# Reshaping a nanobody's interface with FluC

The target is the fluoride-specific ion channel FluC from Cyanophyceae: MPASLRSPLAIILGAIPGALARYYATIFLAGLFGNDLPYATFLINFSGCVGMGLVVTLATQPALMSPDLRLLLAVGFLGSYTTFSTYALEVTSLWRMGQLGQGVLYGLGSLGIGTIGVLLGSLIARRLTI

The starting nanobody, numbered sequentially rather than by an antibody scheme: EVQLVESGGGLVQPGGSLRLSCAASGFNFSNYSMSWVRQAPGKGLEWVAVIGGSLGYTDYVDSVKGRFTISRDNAKKSLYLQMNSLRAEDTAVYYCARDPYGYYRGFYGFDVRGQGTLVTVSS

All structures and outcomes here are computed predictions, untested by experiment.

## Along the target's N35–D36 loop and nearby helices

What happens with G53R, Y101T and Y104I? Binder G53 makes a backbone hydrogen bond to target D36, Y101 rests on target T26, and Y104 lies against target T86, L89 and E90, hydrogen-bonding to the last.

The variant is a poorer predicted binder. The model cannot place it reliably, so its contacts are unknown. Losing the aromatic rings may remove useful packing, or arginine may crowd the target loop.

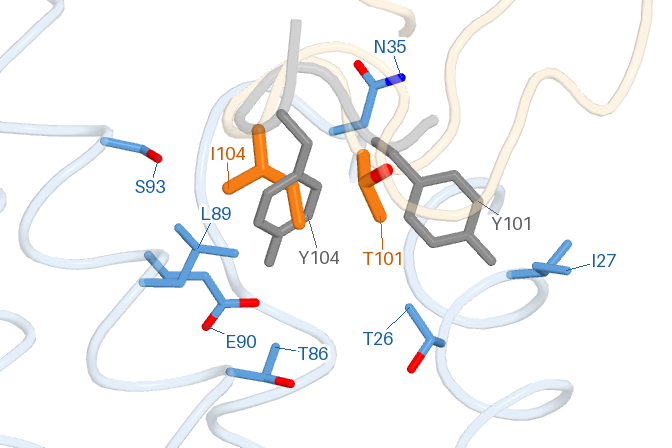
Y104I and Y101T near target T26, T86, L89 and E90, with old side chains gray, new ones orange and target residues blue. In every panel, a dashed line is a polar contact in that particular model; the description keeps to bonds found in a majority of the models.

How do S33G, G53P and D99I fare? Binder S33 and D99 hydrogen-bond to target N35, and G53 to target D36.

They are predicted to weaken binding greatly, and no dependable pose emerges. Proline restricts the backbone and glycine removes serine's hydroxyl, either of which could disturb these bonds.

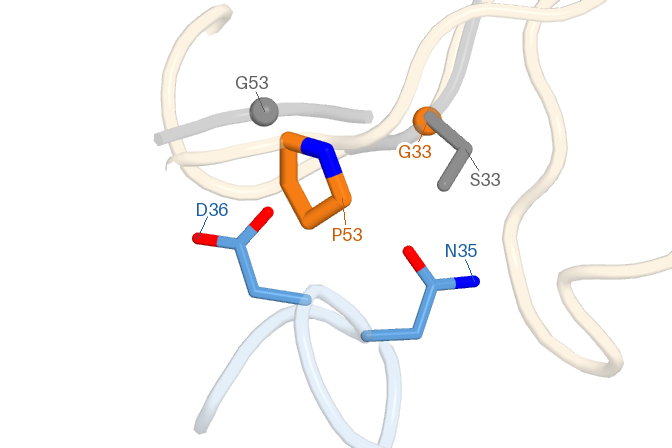
G53P and S33G, laid onto the baseline pose beside target N35 and D36.

What follows from P100L, Y103I and G109L? Binder P100 has a backbone bond to target N35, and G109 has no steady contact. Y103 spans the site, bonding to the backbone of target N35–L37 and reaching S93, L94 and R96.

Predicted binding is about unchanged, and the baseline stays. The new side chains only graze the target, binder D59 loses its salt bridge to target R96, and Y104 loses its bond to target E90. Those interactions seem dispensable, though the contacts show nothing that compensates.

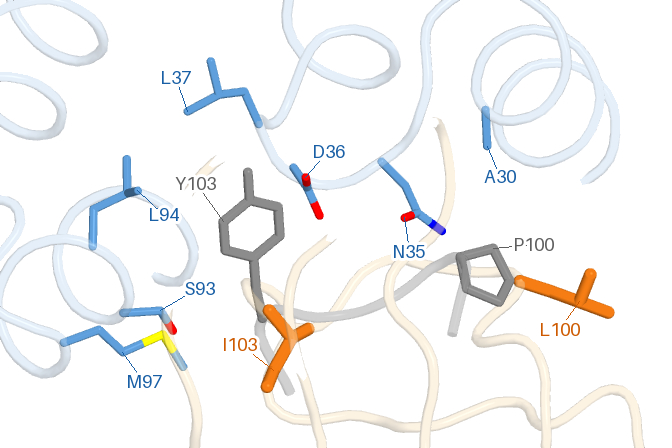
Y103I and P100L with target A30, N35, S93 and M97.

What is the effect of D99T, P100S and Y101F? Binder D99 and P100 make backbone bonds to target N35, while Y101 touches target T26.

By the model, this variant is far less likely to bind, and its placement is uncertain. Exchanging rigid proline for serine while altering its neighbours may reshape CDR3, the third binding loop.

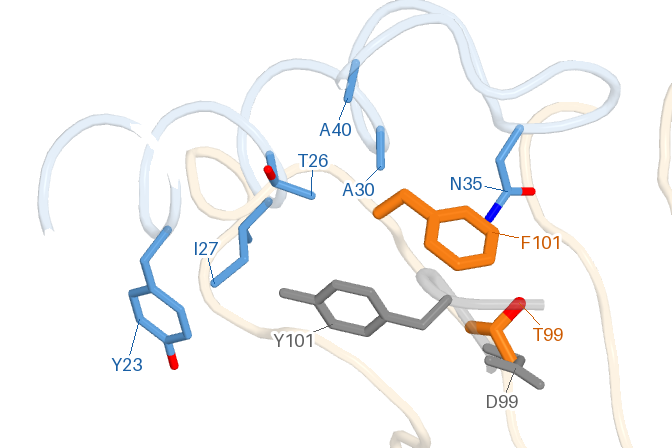
Y101F and D99T, laid onto the baseline pose near target Y23, T26 and N35.

How does the design respond to Y32I, Y57R and Y101L? Binder Y32 touches target G31, and Y101 target T26. Y57 bonds to the backbone of target N35 and lies against D36, M97 and Q99.

The predicted effect is neutral, so nothing is kept. I32 barely reaches target N35, but L101 still covers T26, and R57 retains the old packing while bonding to the D36 backbone. Other long or nonpolar side chains can apparently stand in at binder positions 57 and 101.

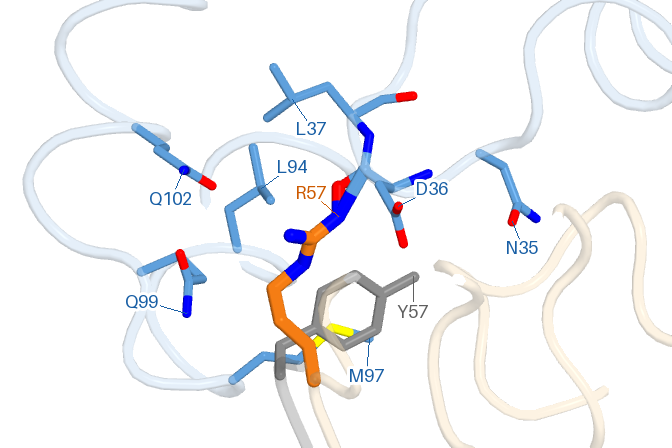
Y57R among target N35, D36, M97 and Q99.

What do S33M, P100Y and G102E do? Binder S33 and P100 hydrogen-bond to target N35, and G102 brushes target N35 and M97.

The variant is expected to be a much weaker binder, with no trustworthy pose. Enlarging all these residues together may leave too little room for target N35.

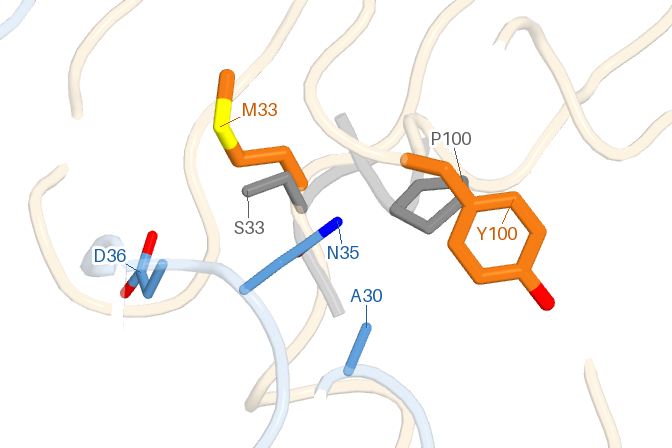
S33M and P100Y beside target A30, N35 and D36.

What about Y32F, S33H and G53E? Binder Y32 rests on target G31, while S33 and G53 bond to target N35 and D36, respectively.

The predicted effect is negative, and the binding geometry is unresolved. Glutamate near the acidic target D36 could be repelled, although it is not tested alone.

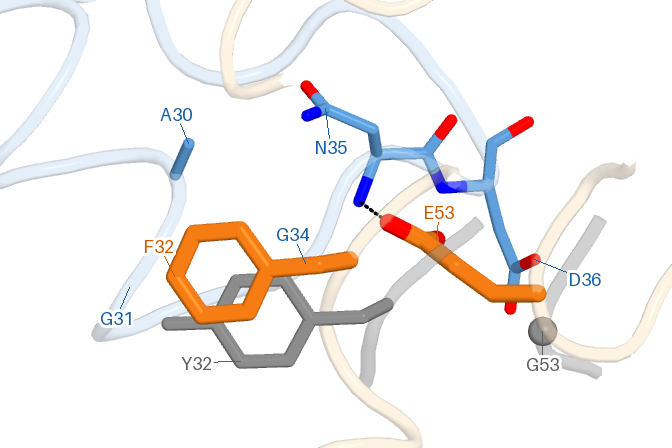
G53E and Y32F with target G31, N35 and D36.

How do S30K, Y32F and D99N compare with the baseline? Binder S30 has no steady partner, Y32 touches target G31, and D99 has a backbone bond to target N35.

This is a better predicted binder and becomes the baseline. F32 covers target A30 as well as G31, N99 keeps the backbone bond, and K30 remains unengaged. Binder P100, Y101 and Y108 gain contact with target I27, Y23 and L89, respectively, though the salt bridge to target R96 is among the losses. Removing a hydroxyl and a negative charge may ease packing against the helix, but the credit cannot be divided.

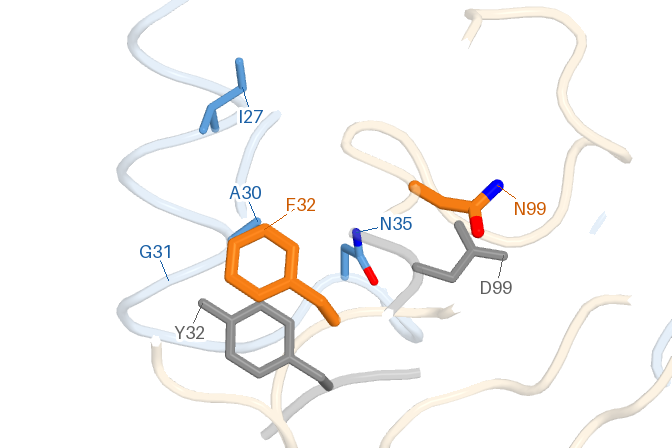
Y32F and D99N beside target I27, A30, G31 and N35.

## Around the target's Y23–G31 helix and adjoining loop

What comes of F32T, L55Y and Y104G? Binder F32 covers target A30 and G31, L55 touches and bonds to target D36, and Y104 now lies on target L89 and S93.

Binding is predicted to weaken sharply, and the model finds no convincing arrangement. Stripping rings from separate helical patches probably costs too much packing.

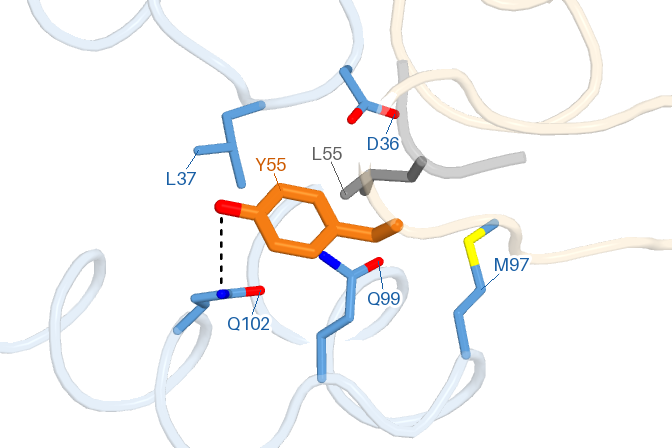
L55Y near target D36, L37, M97 and Q99.

Where do S33Y, G52N and L55M leave the design? Binder S33 hydrogen-bonds to target N35 and D36, G52 skims D36, and L55 sits against it.

The variant is about as likely to bind, by the model, and is not adopted. Y33 keeps the backbone bond and leans on target N35, while N52 meets target D36 as M55 disengages. Gains may offset losses, and binder position 33 can evidently hold a large residue in this setting.

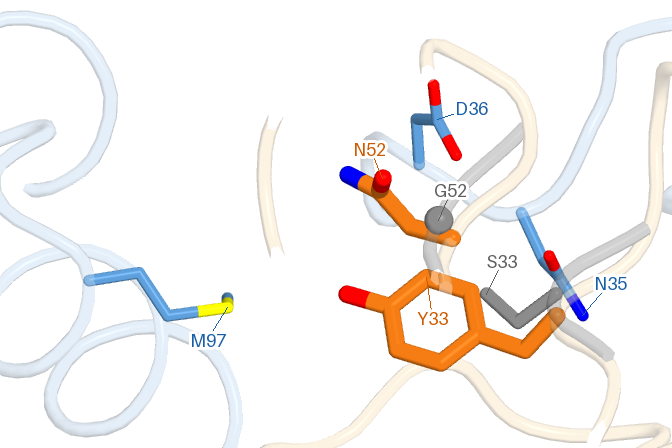
S33Y and G52N with target N35, D36 and M97.

What results from F32M, Y57V and Y101M? These binder rings contact target A30 and G31, target M97, and target Y23 and T26, respectively.

The result is a much poorer predicted binder. Most contacts survive, although M32 no longer reaches target G31 and binder N31 loses its bond to that residue's backbone. A looser fit at the helix end may contribute, but the contacts hardly explain so large a drop.

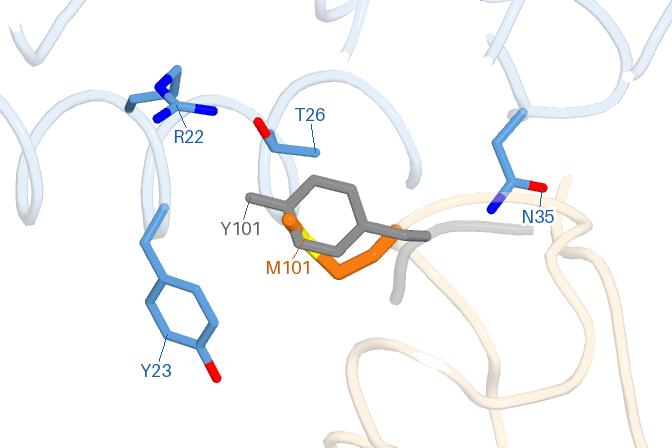
Y101M beside target R22, Y23, T26 and N35.

How do N31I, F32Y and S54T play out? Binder N31 bonds to the backbones of target G31 and N35 and touches G34. F32 covers target A30 and G31, and S54 hydrogen-bonds to target D36.

The predicted effect is strongly negative. I31 cannot form the side-chain bond to target G31, Y32 loses A30, and T54 touches D36 but bonds to it only through backbone. Binder P100 also leaves target I27. Precise polar contacts appear to matter here, beyond simply filling space.

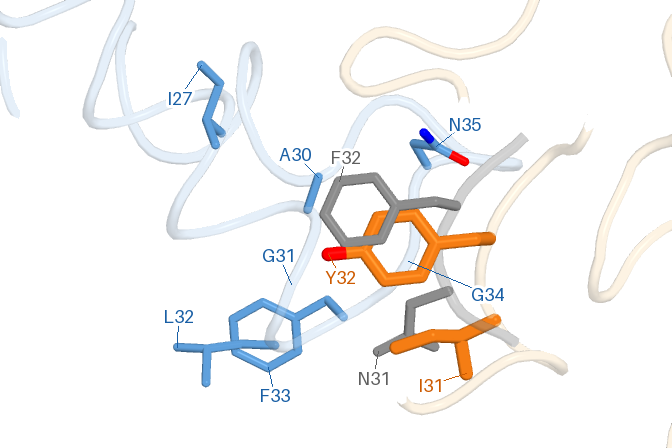
N31I and F32Y against target A30, G31, G34 and N35.

What happens when L55K accompanies P100L and G109L? Binder L55 contacts target D36, P100 touches target I27 and bonds to N35, and G109 has no regular partner.

These changes are predicted to strengthen binding, and all enter the baseline. L100 settles on target Y23 and T26 while keeping its backbone bond. Binder D111 gains target Y23, and Y101 trades it for target T86. K55 only brushes target D36 and L109 stays clear, so leucine 100 covering the helix is a plausible cause. The same leucines were neutral alongside Y103I on the starting design, suggesting that context matters.

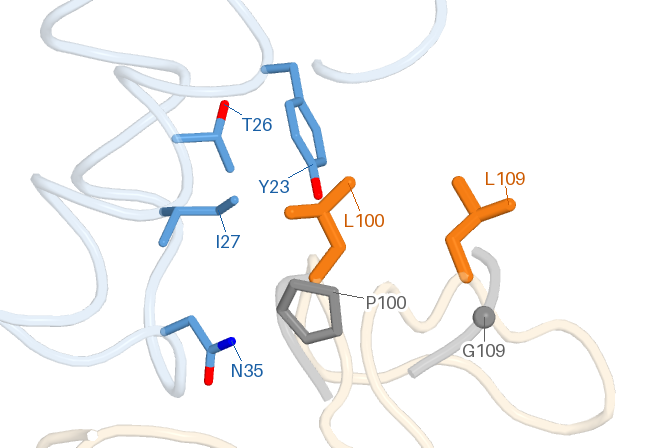
P100L and G109L with target Y23, T26, I27 and N35.

## Across the site to the target's T86–M97 helix

What do S54Y, Y103K and D111L bring? Binder S54 hydrogen-bonds to target D36, Y103 touches target D36 and M97 with a backbone bond to S93, and D111 bonds to target Y23.

A far weaker binder is expected. K103 forms a salt bridge with target D36 and a hydrogen bond to Q99, but Y54 and L111 make only glancing contact. Binder N28 and N31 also lose their bonds to target G31. The new charge pair apparently cannot repay the lost hydrogen bonds.

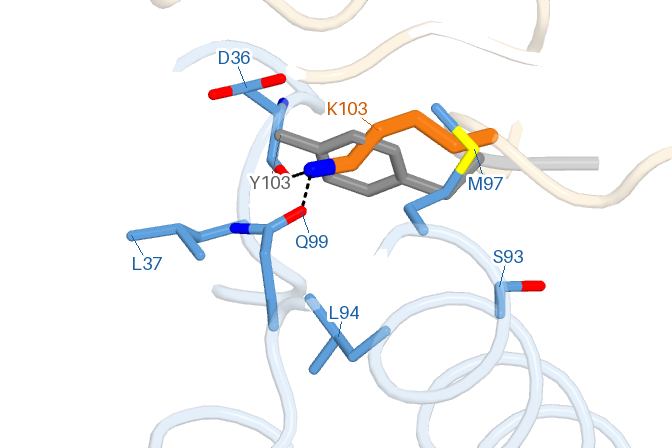
Y103K among target D36, S93, M97 and Q99.

How does the combination Y103V, F107Y and Y108G fare? Binder Y103 contacts target D36, S93 and M97, whereas F107 and Y108 have no steady contacts.

By the model it is more likely to bind, and it becomes the baseline. V103 nestles against target E90 and S93. Y107 takes over target L89 from binder Y104 and hydrogen-bonds to target R96. A smaller residue at 103 may let CDR3 settle along this helix, where the added hydroxyl could supply the new bond.

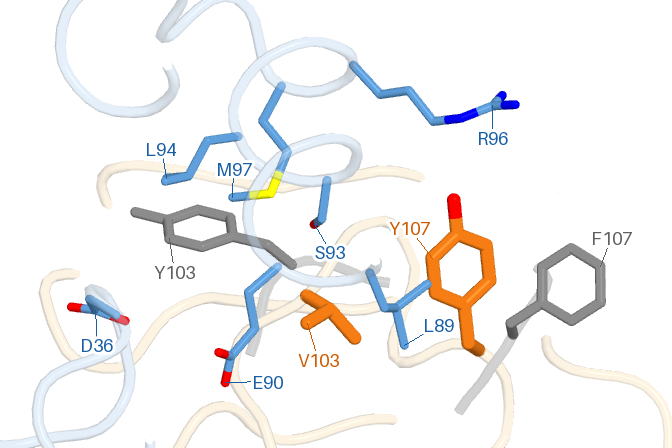
Y103V and F107Y against target L89, E90, S93 and R96.

What is the outcome of N31Y, L100S and Y107L? Binder N31 bonds to target G31 and N35, L100 covers target Y23 and T26, and Y107 engages target L89 and R96.

This variant is a far poorer predicted binder and cannot be positioned with confidence. It probably loses its hold on both helices and the loop at once.

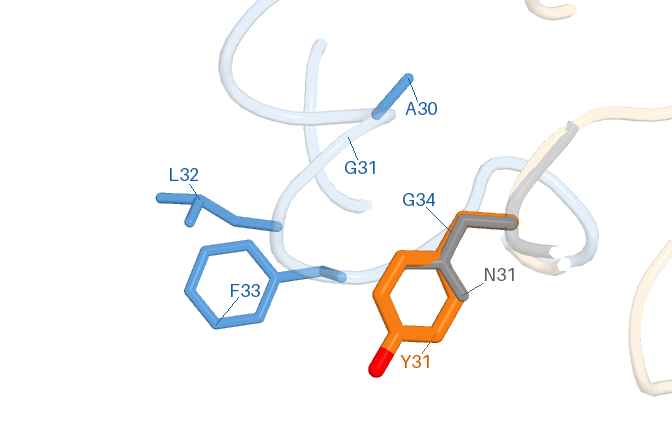
N31Y, laid onto the baseline pose near target A30, G31 and G34.

And what of L100D, Y104E and Y107L? Binder L100 and Y107 hold the contacts just described, while Y104 lies along target S93, R96 and M97, with a backbone bond to S93.

The changes are predicted to weaken binding severely, leaving no reliable pose. Although target R96 is nearby, burying carboxylates where leucine and tyrosine packed is likely to be costly.

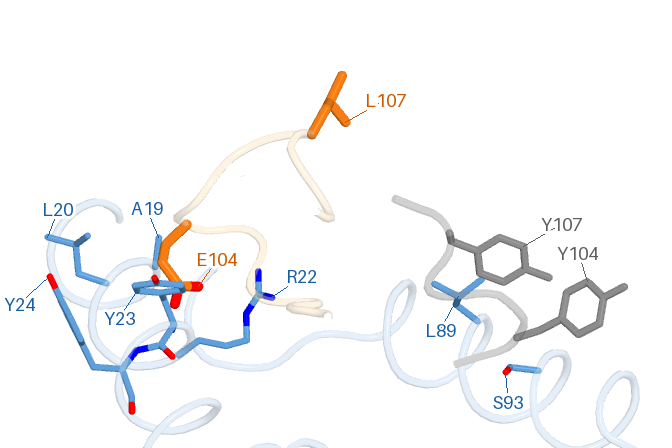
Y104E and Y107L, laid onto the baseline pose with target R22, Y23, L89 and S93.

## At the helix end around target G31

What do N31S, F32P and L109I do? Binder N31 engages target G31, G34 and N35, F32 covers target A30 and G31, and L109 grazes target L89.

The model makes this variant much less likely to bind. S31 bonds to the backbones of target A30 and G31 but loses the loop contacts, P32 merely skims target N35, and I109 has no steady partner. Proline likely removes the cover over the helix end and may distort the binder's first loop.

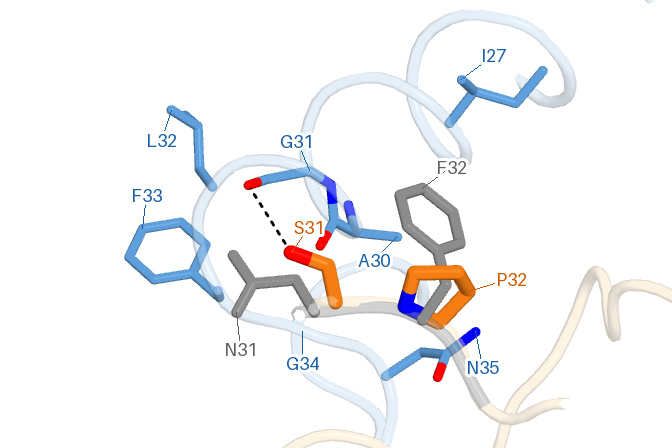
N31S and F32P beside target A30, G31, G34 and N35.

## The whole interface

The best design carries S30K, Y32F, L55K, D99N, P100L, Y103V, F107Y, Y108G and G109L. It is a far better predicted binder than the start, with a confidently modelled interface.

Its sequence is: EVQLVESGGGLVQPGGSLRLSCAASGFNFKNFSMSWVRQAPGKGLEWVAVIGGSKGYTDYVDSVKGRFTISRDNAKKSLYLQMNSLRAEDTAVYYCARNLYGVYRGYGLFDVRGQGTLVTVSS

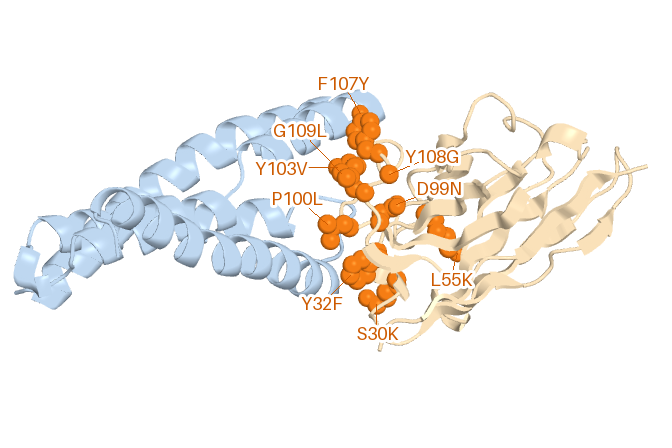
The final complex, with the target pale blue, the binder pale orange and side chains that differ from the start as orange spheres.

The predictions favor a hydrogen-bonded grip on the target loop, flanked by packing on the helices. Binder N31, S33, N99, L100 and G102 hold target N35 through backbone bonds, while G53 and S54 hold target D36. Asparagine suits position 31, where it also bonds to target G31, and small residues are favored at 53, 54 and 102.

On one flank, the model prefers phenylalanine at binder position 32 over target A30 and G31, leucine at 100 against target Y23 and T26, and aspartate at 111 bonding to target Y23. Binder Y101 bridges target T26 and T86. On the other flank, it favors compact valine at 103 and tyrosines at 104 and 107 along target L89–M97. Binder positions 33, 55 and 57 accept quite different side chains in some combinations.

The predictions argue against crowding the target loop, putting small polar or acidic residues at 100, removing the rings at 32, 104 or 107 from this design, and trading established hydrogen bonds for a salt bridge. Because every variant combines changes, these preferences for single positions remain inferences.